Mutating a nanobody against a transposase zinc-ribbon domain-containing protein

The target, a transposase zinc-ribbon domain-containing protein or possibly one domain of it: MRPETLLAKFNLKGMNYQAIHQGGRSKFSVEEQLAMVGVSWKSSPIGFLVLFVETQDCRYSRQALEKEIQSEIATLTQNWRGQRSESAFAAMVDAAIEEATHPQGTICSSCGGSGLYKTSHRQMRKCTHCEEGRVLWRPESRYVAMCSRGFICSYPIFKRYNAILEELSQWLAAKRNAAMLTLMERIEREEETYALMN

The starting nanobody: QVQLQESGGGLVQAGGSLRLSCAVSGSTLSSYDMDWYRQAPGKQRELVASLMDDGEIYYADSVKGRFTITRDNAKNTVYLQMNSLKPEDTAVYYCHAFRITRRRGIEMSEYWGQGTQVTVSS

Modelled complex:
């Protein structure tokens, strides 16, 4: 069972009733599928917020994620003594979410960002498609992303704010990866239990 | 403590040249982005040139081809060579140093000089 299918059905504030009733072919009931997400999400709530934005474009998850990123910016910039730009920080929130929700550009899709994959025999092997689960975005594409969101500046000024954006991107990727791996391990456990009972 | 001291400003006729100097004390300049800013009366301070810590150089469009930023690591000094000066180049010029360190989160250091007046007469 694909994690993305489960994530598309889960609604943090309530059941995604249409996705539940549309169902696909599965050896698990709808209730069992939703429980797999429900018990897993607490391990990395920020990571699951990223996954819900990515899979459902969920507005509640996006708003919650924006608040978490704003709080992390405040933590990262406690020792920032230079001029602060509210437009840079606002653009940075949106740019960080865009990067985090496009795994083909920042997270290796084969390993979910861990740099490892689990074999069918529960062994961990090094991913062959990436370096430690990451394919780095370039500063130039981030510059364009922030400019399009209202942060207009020369490239040297952008580079200074890009240090914060890079930390945000790494932080979100780690949270997303932890959430995805937890969900994948839960699915595998439930599938093993199903096979033993049937 | 890092200190920046500008020199080399003054009055010059249009078409003339000046070289501004920024002496850095209290740290090695090679670990910083070294910038020149200017502020004309009634205008916002603007970035004129940047010699970044990776060796990249930036010039504002209004000064490209006329201004050159360089450094002398032995003297711990940054220069702005200003050629073909125009009356619109009249401003207070500021030396600026900027650095980010990523050891425990993001730590940033920023230092400004006191400025040096450049006046270009027609």
């Amino acid at each position: 069972m694909r994690p993305e299918t489960l994530l598309a059905k889960f609604n943090l504030k309530g059941m995604n009733y249409q996705a539940i009733h549309q169902g696909g072919r599965s050896k698990f009931s709808v209730e069992e599928q939703l429980a797999m997400v429900g018990v897993s999400w607490k391990s990395s709530p920020i990571g699951f917020l990223v996954l819900f934005v990515e899979t459902q474009d969920c507005r509640y998850s996006r708003q919650a994620l924006e608040k978490e990123i704003q709080s992390e910016i405040a933590t990262l910039t406690q020792n920032w003594r230079g001029q602060r730009s509210e437009s840079a920080f606002a653009a940075m929130v949106d740019a960080a979410i865009e990067e985090a929700t496009h795994p083909q550009g920042t997270i290796c899709s084969s390993c979910g960002g861990s740099g490892l994959y689990k074999t069918s025999h529960r062994q961990m092997r090094k991913c062959t498609h990436c370096e430690e689960g990451r394919v780095l975005w370039r500063p130039e594409s981030r510059y364009v992303a922030m400019c399009s969101r209202g942060f207009i500046c020369s490239y040297p000024i952008f580079k200074r704010y890009n240090a914060i954006l890079e930390e945000l991107s790494q932080w979100l990727a780690a949270k997303r990866n932890a959430a995805m791996l937890t969900l994948m391990e839960r699915i595998e456990r439930e599938e093993e239990t199903y096979a033993l009972m049937n | 403590q890092v200190q920046l001291q500008e020199s080399g400003g003054g009055l010059v006729q249009a078409g003339g040249s000046l070289r501004l100097s920024c002496a850095v004390s209290g740290s090695t300049l090679s670990s910083y982005d070294m910038d020149w800013y200017r502020q004309a009366p009634g205008k916002q301070r603007e970035l004129v040139a940047s010699l970044m810590d990776d060796g990249e150089i930036y010039y504002a469009d209004s000064v490209k081809g006329r201004f050159t930023i360089t450094r002398d690591n032995a003297k711990n000094t940054v220069y702005l060579q200003m050629n073909s000066l125009k009356p619109e180049d009249t401003a207070v010029y500021y030396c600026h140093a900027f650095r980010i360190t990523r050891r425990r989160g993001i730590e940033m250091s920023e230092y400004w000089g006191q400025g040096t007046q450049v006046t270009v007469s027609s």

Residues are numbered sequentially along each chain, with no antibody scheme. All structures and outcomes here are computed, and none is measured.

The site has two neighbouring parts. The nanobody's CDR1, CDR2 and framework meet the target's helical P156, K159 and R160, with acidic side chains facing the two basic ones. CDR3 reaches the target's loop around W80 and the helical A163, I164 and E167. Each round mutates the best design so far, called the parent.

1. Do G105->I and I106->F together hurt binding? No, they are predicted to help, and this becomes the parent. In CDR3, G105 only grazes the target's L76, whereas isoleucine lies against L76, Q78 and N79. F106 keeps the old contacts with A163, I164 and E167, trades W80 for L76, and forms a backbone hydrogen bond with L76. The binder's E107 gains a hydrogen bond to N79, while I100 and R102 lose some packing. Larger nonpolar side chains seem to suit this surface, though the credit can't be divided.

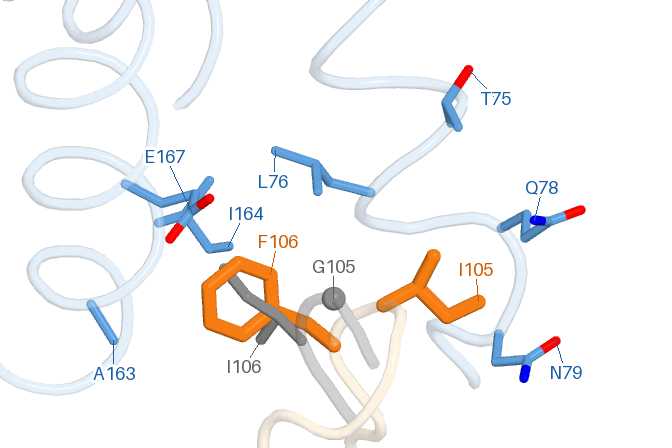
G105->I and I106->F near the target's L76, N79 and I164, with old side chains gray, new ones orange and target residues blue. The close-ups each come from a single predicted structure, whose polar contacts are dashed; the text goes by what most predictions agree on, which may be fewer bonds.

2. Can I order R102->Y with I105->D without losing binding? No, predicted binding drops sharply, and the parent stays. The variant has no reliable placement on the target, so its contacts can't be read. The pair removes R102's salt bridge to the target's E167 and puts a charge where I105 rests on L76. Either could be costly.

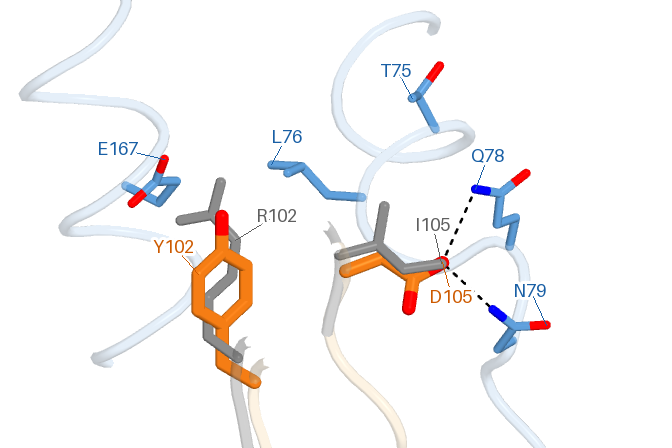
R102->Y and I105->D, with the target's L76, Q78, N79 and E167.

3. Does R102->Q make the binder less effective? Yes, it is less effective in the prediction, so it is dropped. Glutamine still reaches the target's E167, but a neutral hydrogen bond replaces the salt bridge and packing. The binder's L47 and S50 also slip off P156, and E107 loses N79. I infer that a positive charge is useful opposite this glutamate.

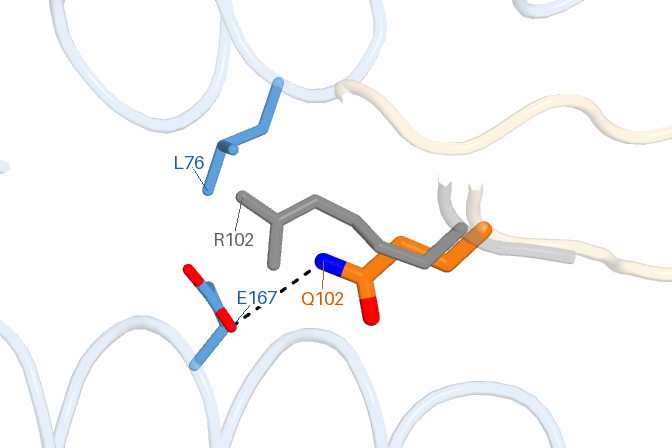
R102->Q beside the target's E167 and L76.

4. Does I105->R undermine what the parent does well? Yes, modelled binding weakens, and isoleucine stays. Arginine hydrogen-bonds to the target's Q78 and the backbone of T75, but gives up packing on L76 and N79. The binder's L47 and S50 lose P156 too. Hydrogen bonds at an exposed edge compete with water, which may be why they don't make up the difference.

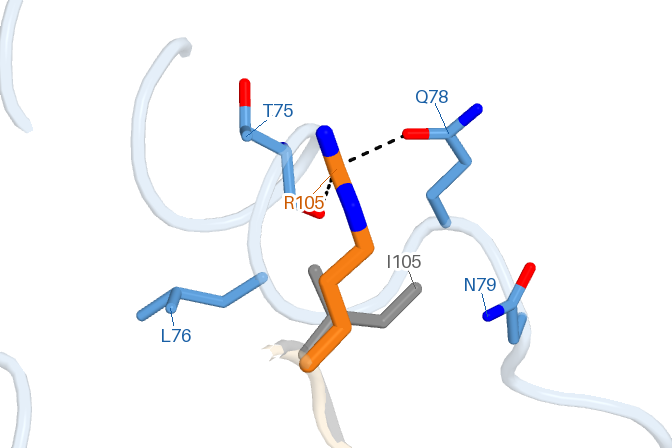
I105->R among the target's T75, L76, Q78 and N79.

5. Before S31->T and Y58->W go on the order sheet, do they hurt binding? No, predicted binding improves, and both carry forward. Position 31 in CDR1 has no lasting contact either way. In CDR2, tryptophan covers the target's S154 and P156 as tyrosine did. Prolines stack well on aromatic rings, so the broader ring is the likelier contributor, though it isn't tested alone. Meanwhile the target's R160 gains a hydrogen bond from the binder's Y37 and loses its salt bridge to D33.

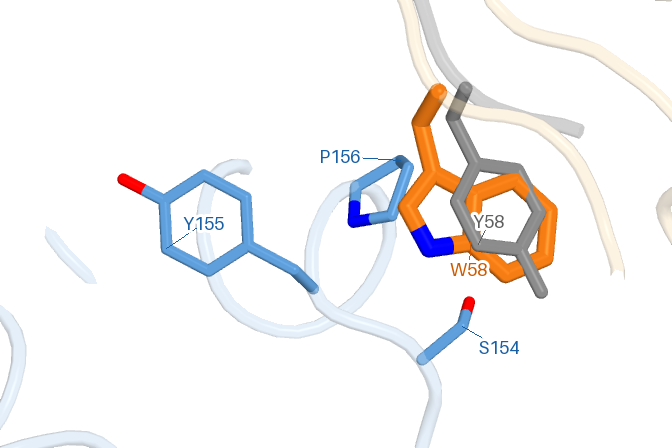
Y58->W next to the target's S154, Y155 and P156.

6. Can I make E56->D without giving up binding? Yes, binding is expected to hold steady, though with no gain the parent stays. E56 in CDR2 forms a salt bridge with the target's K159, and the shorter aspartate makes no lasting contact. That bridge looks dispensable, perhaps because the binder's D54 also serves K159.

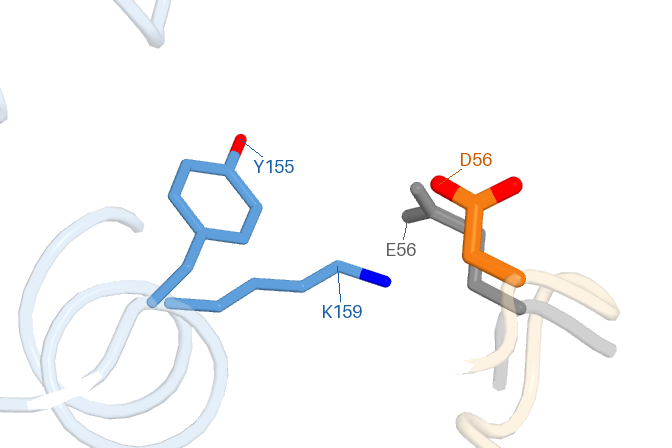
E56->D near the target's K159 and Y155.

7. Does W58->I leave the binder less effective? Yes, far less by prediction, and tryptophan stays. W58 lies on the target's S154 and P156, while the isoleucine variant finds no convincing binding position. Both tyrosine and tryptophan hold this spot, which suggests it needs a flat aromatic face and that hydrophobicity alone isn't enough.

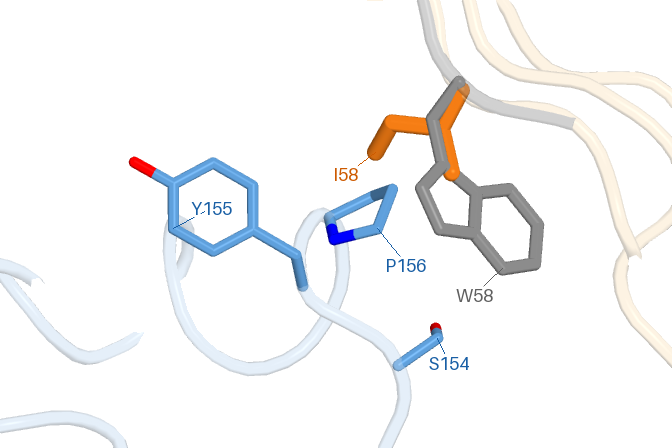
W58->I, laid onto the parent's pose, with the target's S154, Y155 and P156.

8. Does R104->D undercut the parent? No, it keeps pace in the model, without replacing it. Neither side chain at this CDR3 position has a steady hold on the target. Even a charge reversal matters little here, presumably because the residue faces solvent.

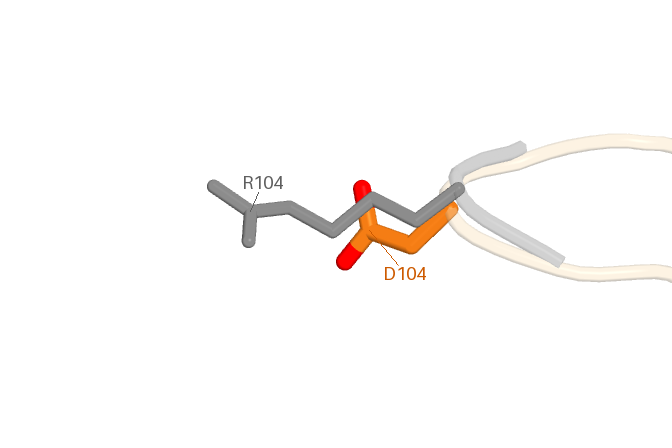
R104->D, with no target residue close enough to draw.

9. Would F106->G hurt binding? Yes, predicted binding suffers, so phenylalanine stays. F106 sits against the target's L76, A163, I164 and E167, whereas glycine merely brushes N79. The backbone hydrogen bond to L76 goes too, and the binder's I105 and M108 each lose some contact. The ring probably both fills this space and steadies the loop.

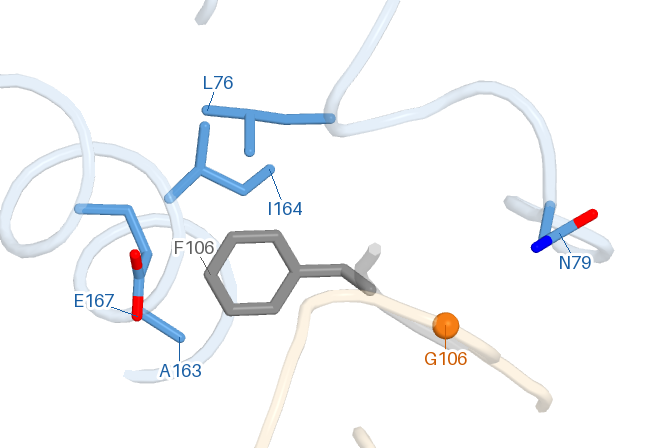
F106->G, with the target's L76, N79, A163, I164 and E167.

10. Can I order F106->Y with M108->F and keep binding? Yes, computed binding is about level, and the parent is unchanged. Tyrosine keeps phenylalanine's contacts and adds hydrogen bonds to the target's E167 and the backbone of A163. F108 packs on W80 and R81 like methionine, but misses G82. Either both swaps are neutral, or a gain at one offsets a loss at the other.

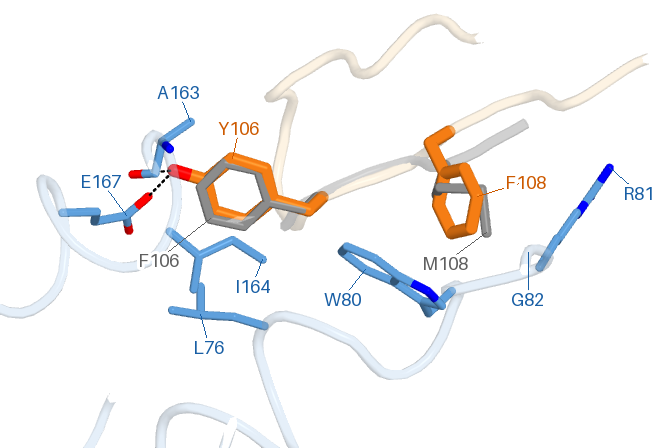
F106->Y and M108->F, with the target's L76, W80, R81, A163 and E167.

11. Do D53->Q and M108->G make a less effective binder? Yes, the prediction is worse, and neither is kept. D53 in CDR2 hardly reaches the target's K159, and glutamine has no stable contact. G108 trades methionine's packing on W80, R81 and G82 for backbone hydrogen bonds to R81 and G82. The binder's F98 and E110 pick up contacts on that loop, yet the result is still poorer. Losing the methionine side chain is the likelier cause, though the pair leaves this open.

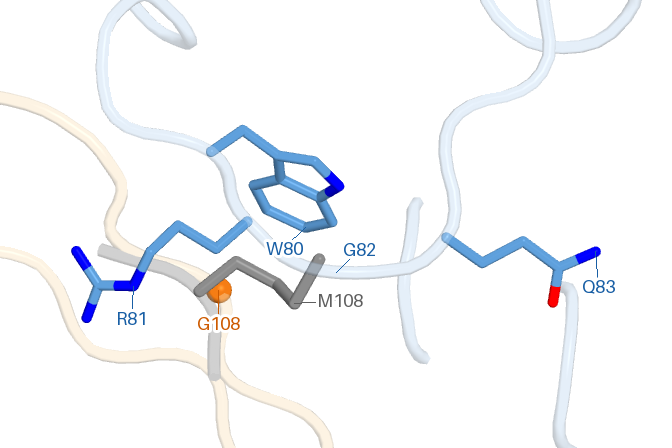
M108->G along the target's W80, R81, G82 and Q83.

12. Does I105->M undermine the parent? No, predicted binding keeps pace, and isoleucine remains. Methionine touches only the target's Q78, letting go of L76 and N79. So isoleucine's exact contacts aren't essential. Since arginine fares worse, an uncharged, greasy side chain may be what counts.

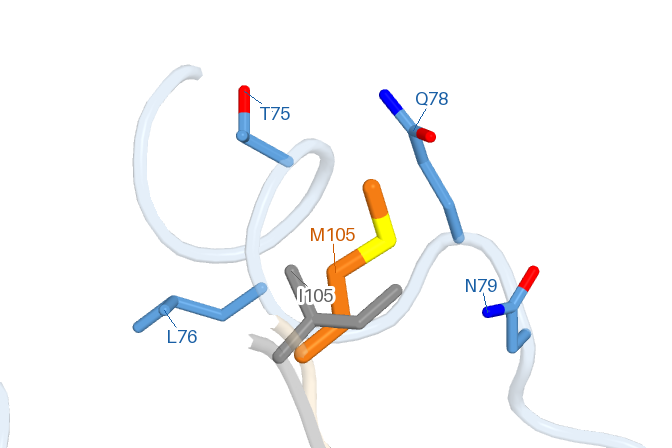
I105->M near the target's L76, Q78 and N79.

13. Before I order D35->G with R104->Y, do they hurt binding? Yes, predicted binding suffers badly, and the parent stands. Glycine removes the salt bridge from CDR1's D35 to the target's R160, and the binder's E56 loses its bridge to K159. Y104 only skims L76, where arginine had no lasting contact. Position 104 tolerated aspartate and the E56 bridge looked dispensable, so I suspect D35, although it isn't isolated.

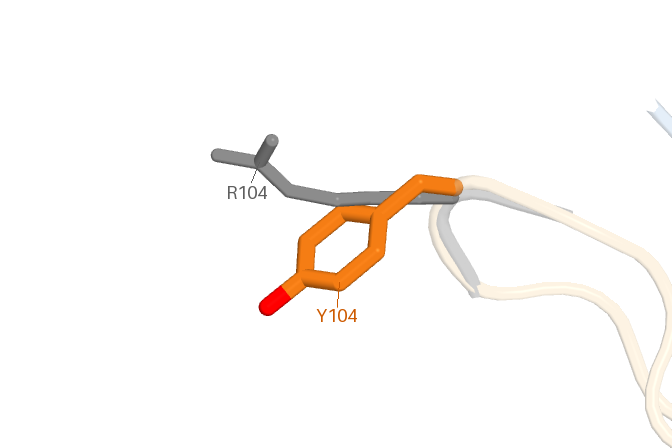
R104->Y, with no target residue near enough to be drawn.

14. Can I swap in F106->L without losing binding? No, binding is predicted to drop, so it isn't kept. Leucine retains the backbone hydrogen bond to the target's L76 and packs on A163 and I164, but its side chain misses L76 and E167. The binder's I100 and R102 regain some packing, while E56 loses K159. Together with the glycine result, this suggests that spanning the site takes a full ring.

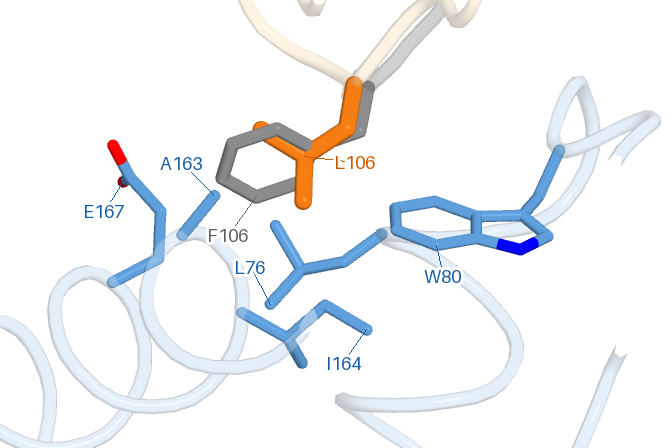
F106->L, with the target's L76, W80, A163, I164 and E167.

15. Does I100->T render the binder less effective? No, it is modelled as more effective and becomes the parent. In CDR3, isoleucine packs on the target's W80 and I164, and threonine keeps only W80. However, the binder's F98 and F106 now both reach W80 as well. A smaller residue may let those rings settle around the tryptophan. The gain comes despite the binder's E56 lying close to the like-charged E140 of the target.

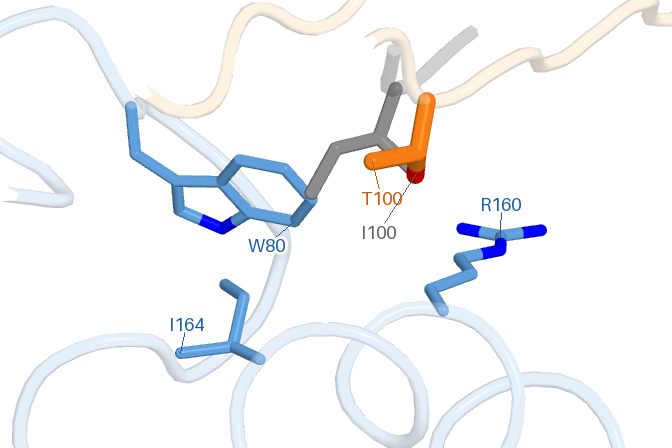
I100->T beside the target's W80, R160 and I164.

16. Do W58->Y and F106->R undermine the parent's strengths? Yes, heavily in the prediction, and both are discarded. No dependable complex emerges. In the parent, W58 covers the target's P156, and F106 nestles among L76, W80, A163, I164 and E167. Tyrosine at 58 was workable earlier, so the stronger suspect is arginine, which brings a charge into mostly nonpolar surroundings.

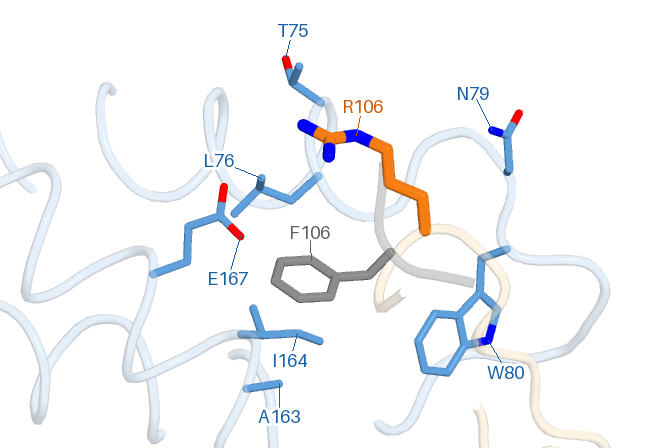
F106->R, with the target's L76, W80, A163, I164 and E167.

17. Would ordering F98->V with R102->I hurt binding? Yes, a large loss is predicted, and the parent stays. In CDR3, valine keeps phenylalanine's contact with the target's R160 but loses W80. I102 packs on A163 instead of pairing with E167. The binder's T100 also leaves W80, and Y37 loses R160, although D33 regains its bridge there. Round 3 makes the loss of R102 a plausible part of this, but the shares are unknown.

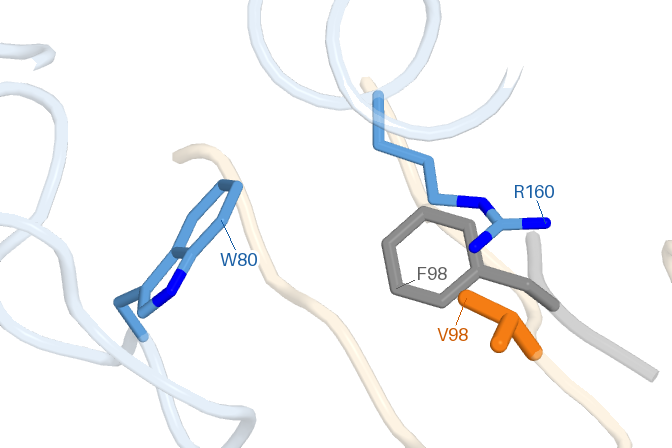
F98->V near the target's W80 and R160.

18. Can I order D54->G without worrying about binding? Yes, it should hold steady according to the model, and the parent is retained. Glycine gives up this CDR2 residue's salt bridge to the target's K159 and makes no regular contact. This mirrors round 6: either acid seems expendable while the other remains. Removing both is untested.

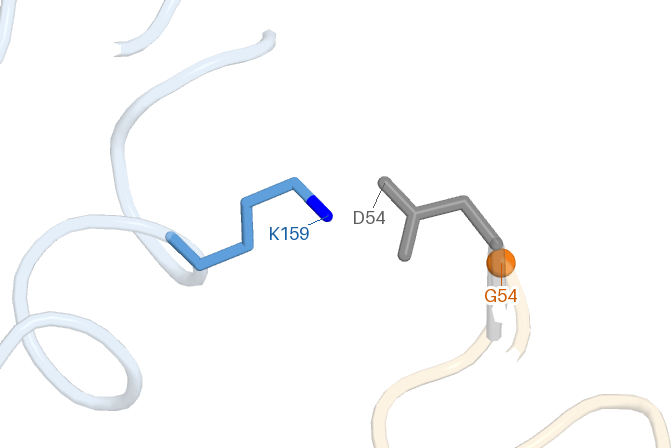
D54->G beside the target's K159.

The best design is the one from round 15, carrying S31->T, Y58->W, I100->T, G105->I and I106->F. Its predicted binding is far better than the start's, though confidence in the modelled interface is only moderate.

Its sequence: QVQLQESGGGLVQAGGSLRLSCAVSGSTLSTYDMDWYRQAPGKQRELVASLMDDGEIWYADSVKGRFTITRDNAKNTVYLQMNSLKPEDTAVYYCHAFRTTRRRIFEMSEYWGQGTQVTVSS

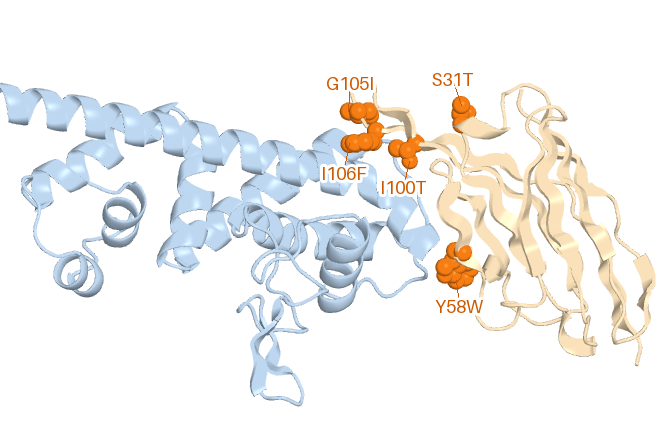
The final complex, with the target pale blue, the binder pale orange and side chains that differ from the start as orange spheres.

So what does this target want? The predictions favor aromatic rings at two places: binder position 58, over the target's P156, and position 106, between L76, W80 and the helix bearing A163 and I164. Around the target's W80 they favor the smaller threonine at 100, flanked by F98 and a bulky nonpolar residue at 108, though those two are only changed in pairs. Position 105 does best with isoleucine or methionine.

Among charges, the predictions favor keeping R102 opposite the target's E167 and, less certainly, D35 opposite R160. There is more freedom at 104, and at either 54 or 56 singly. They argue against aliphatic replacements for the rings at 58 and 106, glycine at 106, and charged residues at 105 and probably 106. Extra hydrogen bonds bring no predicted gain where they come at the expense of packing.